The target was a ClbS/DfsB family four-helix bundle protein from Anaerolineae, possibly a single domain of it: MNDEPIPQNKAELLTRIAESRTALEQALSRLSEAQLTAKAASGWTIKDHLAHLAAWEAGIAALLQRQPRWAAMGLDEATIAQHEMDDWNEIIYQQNRNRSLVEVQQYFEESHQQLLAALDRLAEEELFKSYAYFAGGKTEEDDTRPIIGWIIGNTYEHYDEHQGWIEAALGGNVRREA

The starting design was a 65-residue minibinder: SRYTPEERALRAFAWGKLSPESFAEYVRSLSPEQRERVKELLEEYAKAYGMDPESYERMYNLFFG

Here is the predicted structure of the unmutated complex.
Amino acid sequence: MNDEPIPQNKAELLTRIAESRTALEQALSRLSEAQLTAKAASGWTIKDHLAHLAAWEAGIAALLQRQPRWAAMGLDEATIAQHEMDDWNEIIYQQNRNRSLVEVQQYFEESHQQLLAALDRLAEEELFKSYAYFAGGKTEEDDTRPIIGWIIGNTYEHYDEHQGWIEAALGGNVRREA
Amino acid sequence: SRYTPEERALRAFAWGKLSPESFAEYVRSLSPEQRERVKELLEEYAKAYGMDPESYERMYNLFFG
Repeated sequence: MNDEPIPQNKAELLTRIAESRTALEQALSRLSEAQLTAKAASGWTIKDHLAHLAAWEAGIAALLQRQPRWAAMGLDEATIAQHEMDDWNEIIYQQNRNRSLVEVQQYFEESHQQLLAALDRLAEEELFKSYAYFAGGKTEEDDTRPIIGWIIGNTYEHYDEHQGWIEAALGGNVRREA
Repeated sequence: SRYTPEERALRAFAWGKLSPESFAEYVRSLSPEQRERVKELLEEYAKAYGMDPESYERMYNLFFG
């Protein structure tokens, strides 16, 4: 499909997650507290990006354990039903924007450990079960798409996407900013 | 981006970031050549993750039927 193969088993998936996570963490480790909390043109700080990544990862970790995905993200079912993804992201942003940098960094680490623990417990073949299999066939999804896609989209692809935006904000490359 | 627009859209769909209905709308906007590439990408996705034939057929019909 493209220049990087899509992971086809748990070992490959974990390798890709670790590679992207390490790259992001290394980029963050070079930054001062002032840089991590400065607002970019987007209106987001890097801290806001971390809380956003943490929330979505915590949600997927909960889903993989057949726990309420949205509750793990600080959202309720009424909010999900009445709004769109951009609105959900705004709520997550507002819930976390006033947390300290240390609290958000801890959330970023804890959500990742929750995801890794969930993957460790997951049987190899369960990576290819549908979203609906994990959600229990509840009203939000009869979605038959394989869950591995959501894992990818909420981990390494999400890290890579936000790292790109974070680096653009720091580098002053105006062609890359929103 | 190193990905074509078709590849980005399918990846967004595959990763739960784009609904089936929104992906179908995207596919309807494509040229015949682009649609053929999306068919190939969708098949690769279904094979890579062992999607059952009935789910694949429903999905295929939603996008290309």

The site combined the target's helical stretch from I148 to E161 with its N-terminal loop and the loop carrying T144, R145 and P146. Binder W15 lay across target G149, I152, G153 and E157, while binder R11 and K17 formed salt bridges with target E157 and E161, respectively. Binder F13, L18 and P20 gathered around target R145, and binder Y49 met target I6, F128, P146 and I148. All structures and binding effects described here came from computation, not experiment.

Each step changed binder residues and was compared with the parent sequence, the best design so far. The first, R2V with L18I, left predicted binding about the same and was not retained. Position 2 only grazed the target's N-terminus either way. I18 kept the hydrogen bond to target R145, which uses the binder's backbone and so need not depend on leucine.

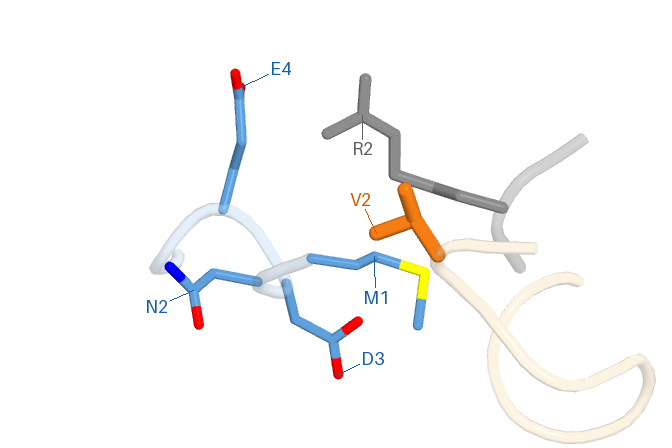
R2V near target M1, N2, D3 and E4, with the old side chain gray, the new one orange and target residues blue. Here and below, any dashes link polar atoms that lie close in one sampled model; the text goes by what most predictions agree on, which may be fewer bonds.

P20F with Y49N was predicted to destabilize the complex. F20 added contact with target D143, but the small, polar N49 retained only target P146, giving up I6, F128, I148 and a hydrogen bond to the P7 backbone. Uncovering this nonpolar patch may have been costly, although F20 could also have contributed.

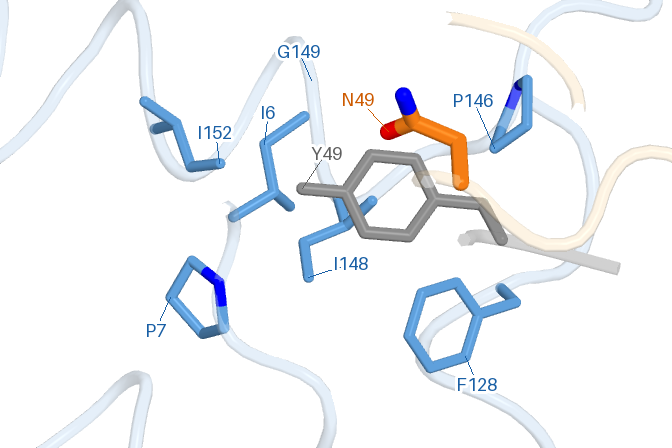
Y49N with target I6, F128, P146 and I148.

Combining M51L and S55L gave a poorer predicted binder. L51 still rested against target P146, and L55 made fuller contact with target T144 than serine had. Branched leucines may have suited this loop less well, but the contacts did not explain the loss.

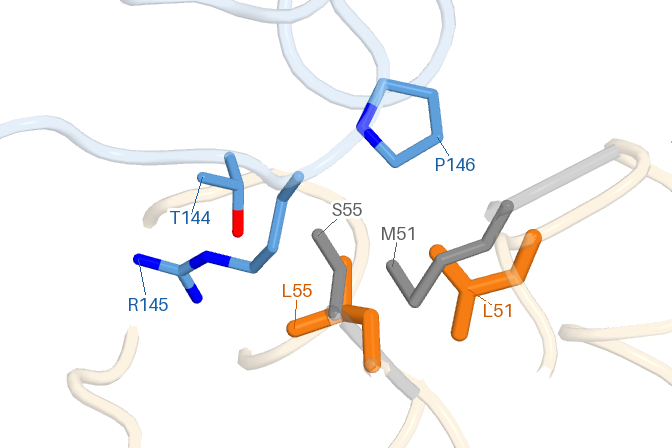
M51L and S55L beside target T144, R145 and P146.

S22K with Q34E was predicted to strengthen binding, and this design became the parent sequence. K22 came just within reach of target E84, whereas position 34 had no stable target contact before or after. Attraction between lysine and glutamate was a possible cause, though no salt bridge appeared and neither change was tested alone.

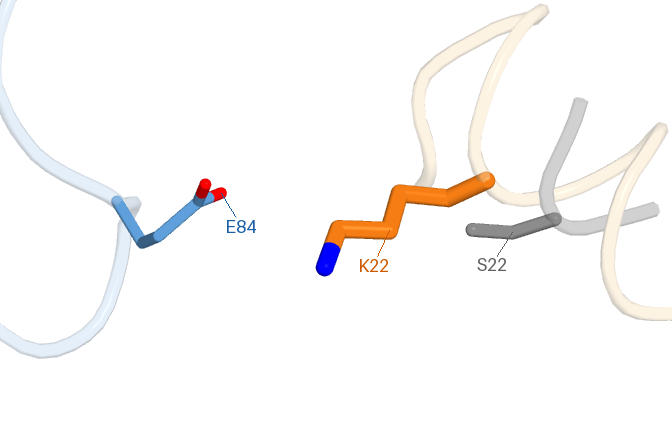
S22K near target E84.

The next step, F13V with A48L, was predicted to weaken binding greatly. V13 kept its backbone hydrogen bond to target R145 but lost the packing that the ring had provided. L48 gained contact with target I6, while binder M51 lost target P146. An aromatic face can pair well with arginine, so removing it was a plausible source of the damage.

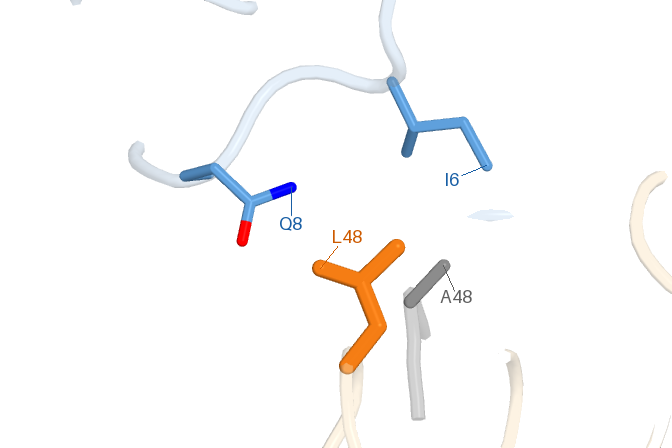
A48L with target I6 and Q8.

A14G with A48K produced a poorer predicted binder. Position 14 remained at the margin of target G149 and W150, while K48 reached target M1 and I6 and hydrogen-bonded to the N2 and E4 backbone. The binder shifted, and its W15 lost target G149 and I152. The new contacts apparently failed to compensate, and glycine may also have loosened the first helix.

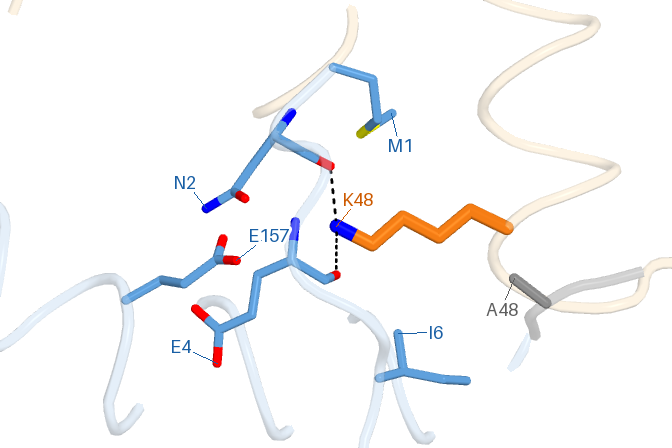
A48K with target M1, N2, E4 and I6.

F13R with A48E was predicted to destabilize the complex severely. The binder could no longer be placed reliably, so its new contacts were unknown. Putting a positive charge where phenylalanine had met target R145 may have caused repulsion.

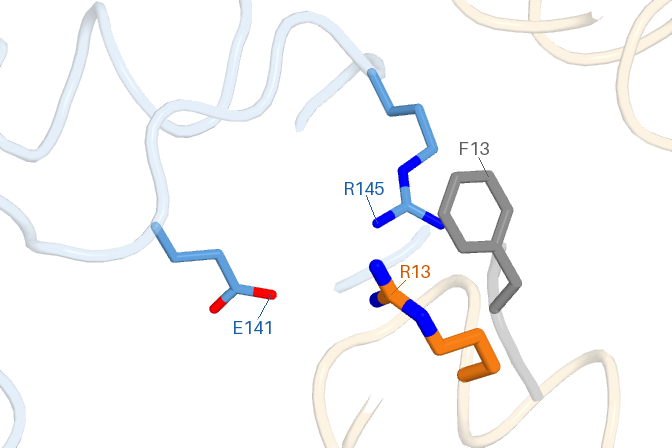
F13R with target E141 and R145.

Predicted binding also weakened with E44Q and A48R. Q44 gave up a faint contact with target M1, while R48 lay against target I6 and Q8. As with lysine, a long cationic side chain at position 48 added contact without improving the design.

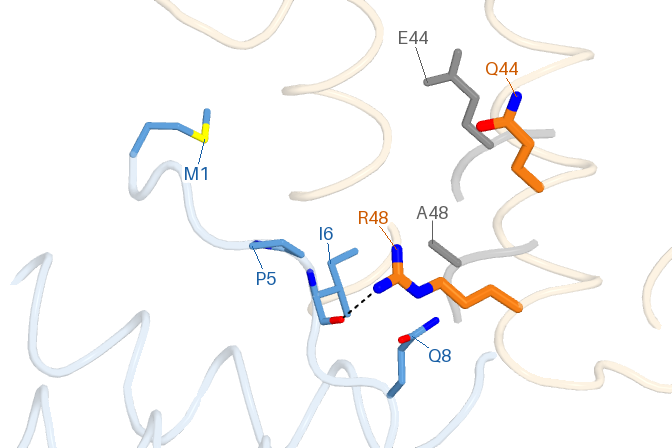
A48R and E44Q near target M1, P5, I6 and Q8.

P20S with Y45Q made little difference to predicted binding and was not carried forward. S20 only brushed target R145, and Q45 lost the tyrosine's light contact with target R145 and P146. Both positions therefore seemed peripheral.

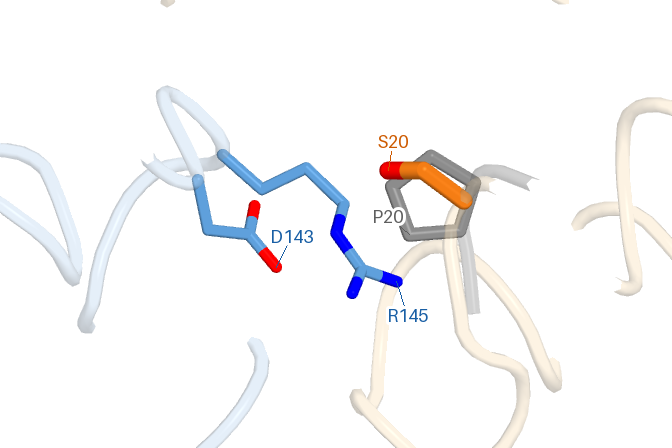
P20S near target D143 and R145.

L10M with L42F was predicted to stabilize the complex, giving a new parent sequence. M10 merely grazed target M1, and position 42 remained without a stable target contact. Elsewhere, binder M51 settled against target R145, and binder S55 and R58 gained hydrogen bonds to target T144, although binder K17 lost its packing with target G153. The benefit may have been indirect, with altered packing inside the binder repositioning its fourth helix.

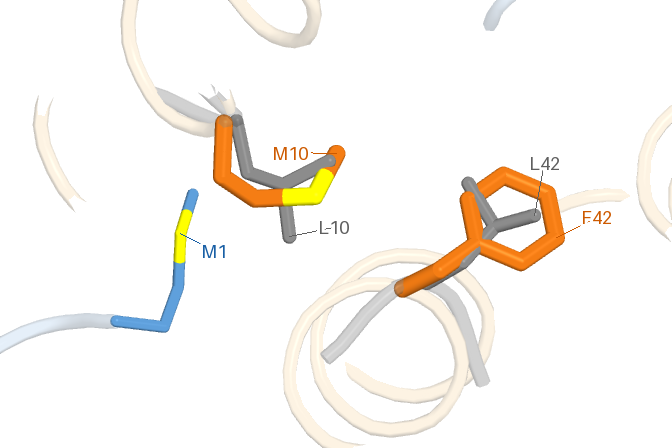
L10M and L42F with target M1.

After R2K and L18F, predicted binding was essentially unchanged, and the parent sequence stood. Neither residue at position 2 engaged the target consistently. F18 preserved the backbone hydrogen bond to target R145, as isoleucine had.

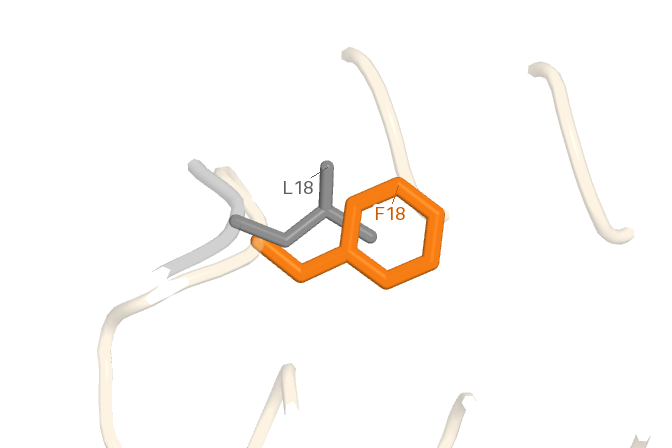
L18F, with no target residue close enough to be drawn.

F13M with R58N gave a much poorer predicted binder. M13 retained both packing and the backbone hydrogen bond with target R145, but the shorter N58 no longer bonded to target T144. Binder M51 also lost target R145. Either the missing ring or the weaker hold on this loop could have been responsible.

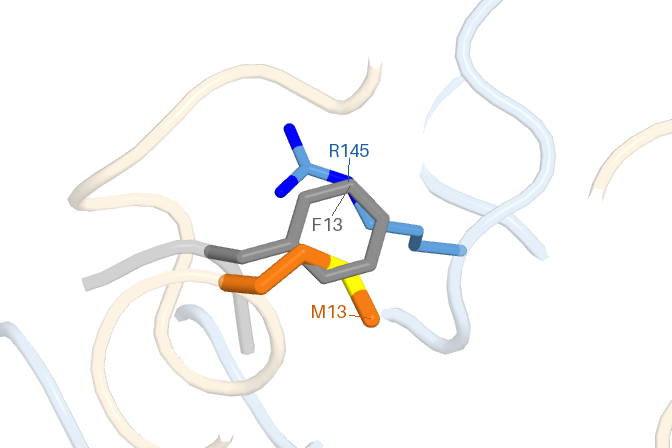
F13M beside target R145.

Y3K with Y49I was about neutral for predicted binding and was not kept. Position 3 made no lasting target contact. Like asparagine earlier, I49 retained only target P146, but binder W15 now gained target M1 and I6. That compensation, or isoleucine's nonpolar character, may have offset the lost contacts, which included binder R58's bond to target T144.

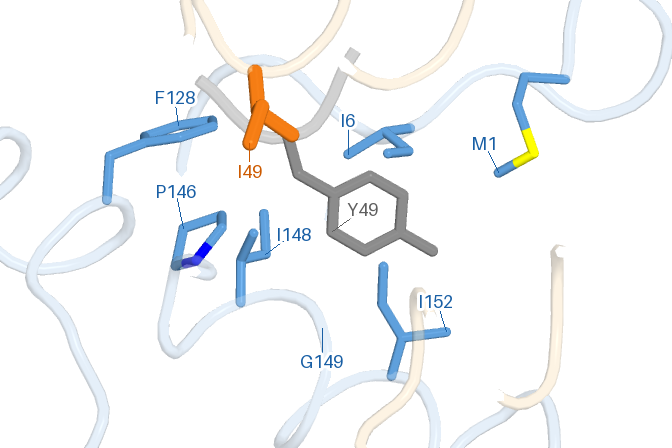
Y49I with target I6, F128, P146, I148 and G149.

F13Y with L41A was predicted to weaken binding sharply. Y13 kept both interactions with target R145, while A41 lost the leucine's contact with target M1. Binder M51 and S55 also lost target R145 and T144, respectively. An aromatic ring alone was thus no guarantee: the added hydroxyl may have fitted poorly, or truncating L41 may have unsettled the binder.

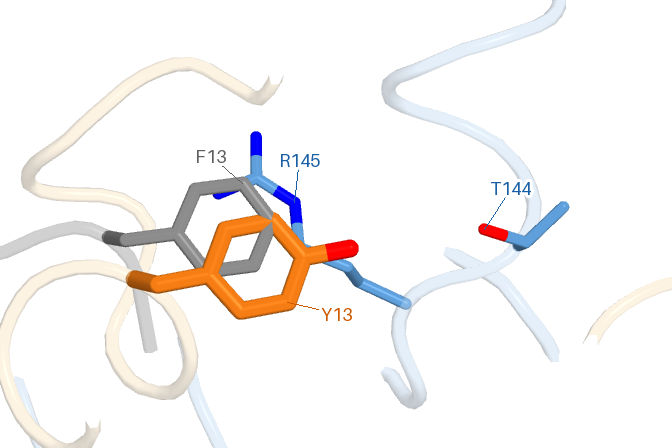
F13Y beside target T144 and R145.

A large predicted destabilization followed F13M with L18G. Both residues kept their backbone hydrogen bonds to target R145, and M13 still lay against it, but binder M51 and R58 lost their hold on that loop. Glycine may have added unwanted flexibility. Every replacement of F13 had accompanied a large predicted loss, suggesting a need for its particular shape, although each came with a second change.

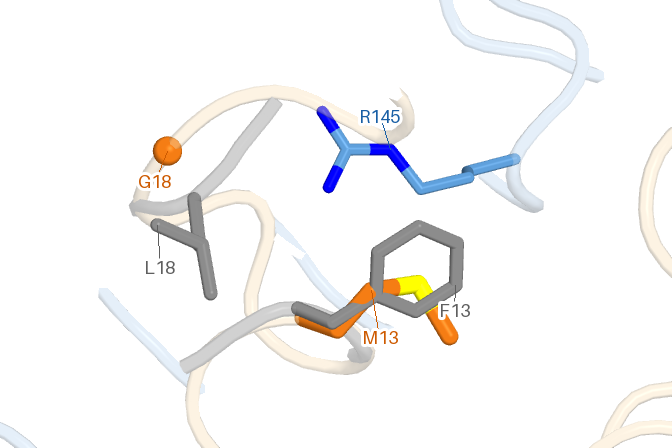
F13M and L18G beside target R145.

Y3H with A48Q yielded a better predicted binder and was retained. H3 formed a hydrogen bond with target D3, where tyrosine had made no stable contact. Q48 replaced alanine's glancing contacts with a hydrogen bond to the target I6 backbone, a role suited to its neutral amide. Either bond, or both, could have supplied the gain.

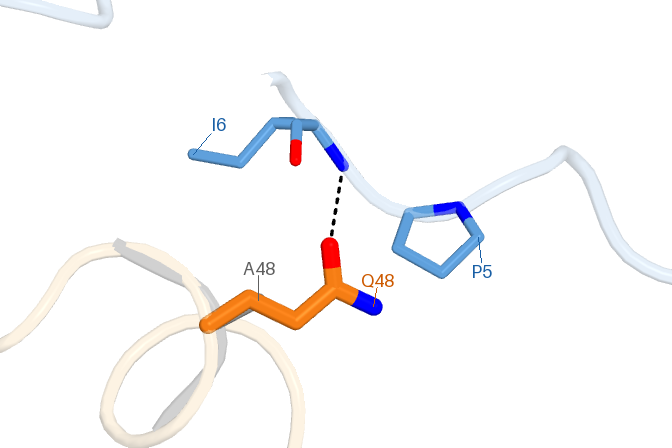
A48Q beside target P5 and I6.

The best design combined Y3H, L10M, S22K, Q34E, L42F and A48Q. It was a far better predicted binder than the start, with a confidently modelled interface: SRHTPEERAMRAFAWGKLSPEKFAEYVRSLSPEERERVKELFEEYAKQYGMDPESYERMYNLFFG

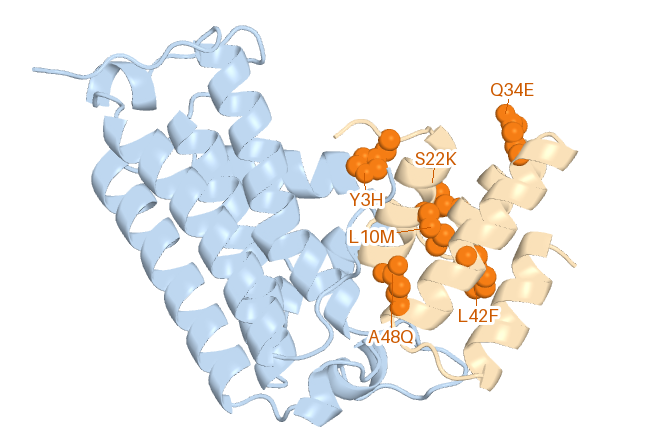
The final complex, with the target pale blue, the binder pale orange and side chains that differ from the start as orange spheres.

Overall, the predictions favored a binder that surrounded target R145 with F13, M51 and M59, held it through backbone hydrogen bonds from positions 13 and 18, and offered polar S55 and R58 to target T144. Binder W15 covered the target's glycine-rich helical face, flanked by cationic R11 and K17 against target E157 and E161, though these three were never varied. Position 49 appeared to need a largely nonpolar side chain near target P146, while hydrogen-bonding H3 and Q48 suited the target's N-terminal loop. Positions 2, 20 and 45 accepted some substitutions, as did position 18 when it stayed bulky and hydrophobic. With the caution that all changes came in pairs, the predictions argued against replacing F13, placing charge at position 48, using asparagine at position 49, or introducing glycine at position 14 or 18.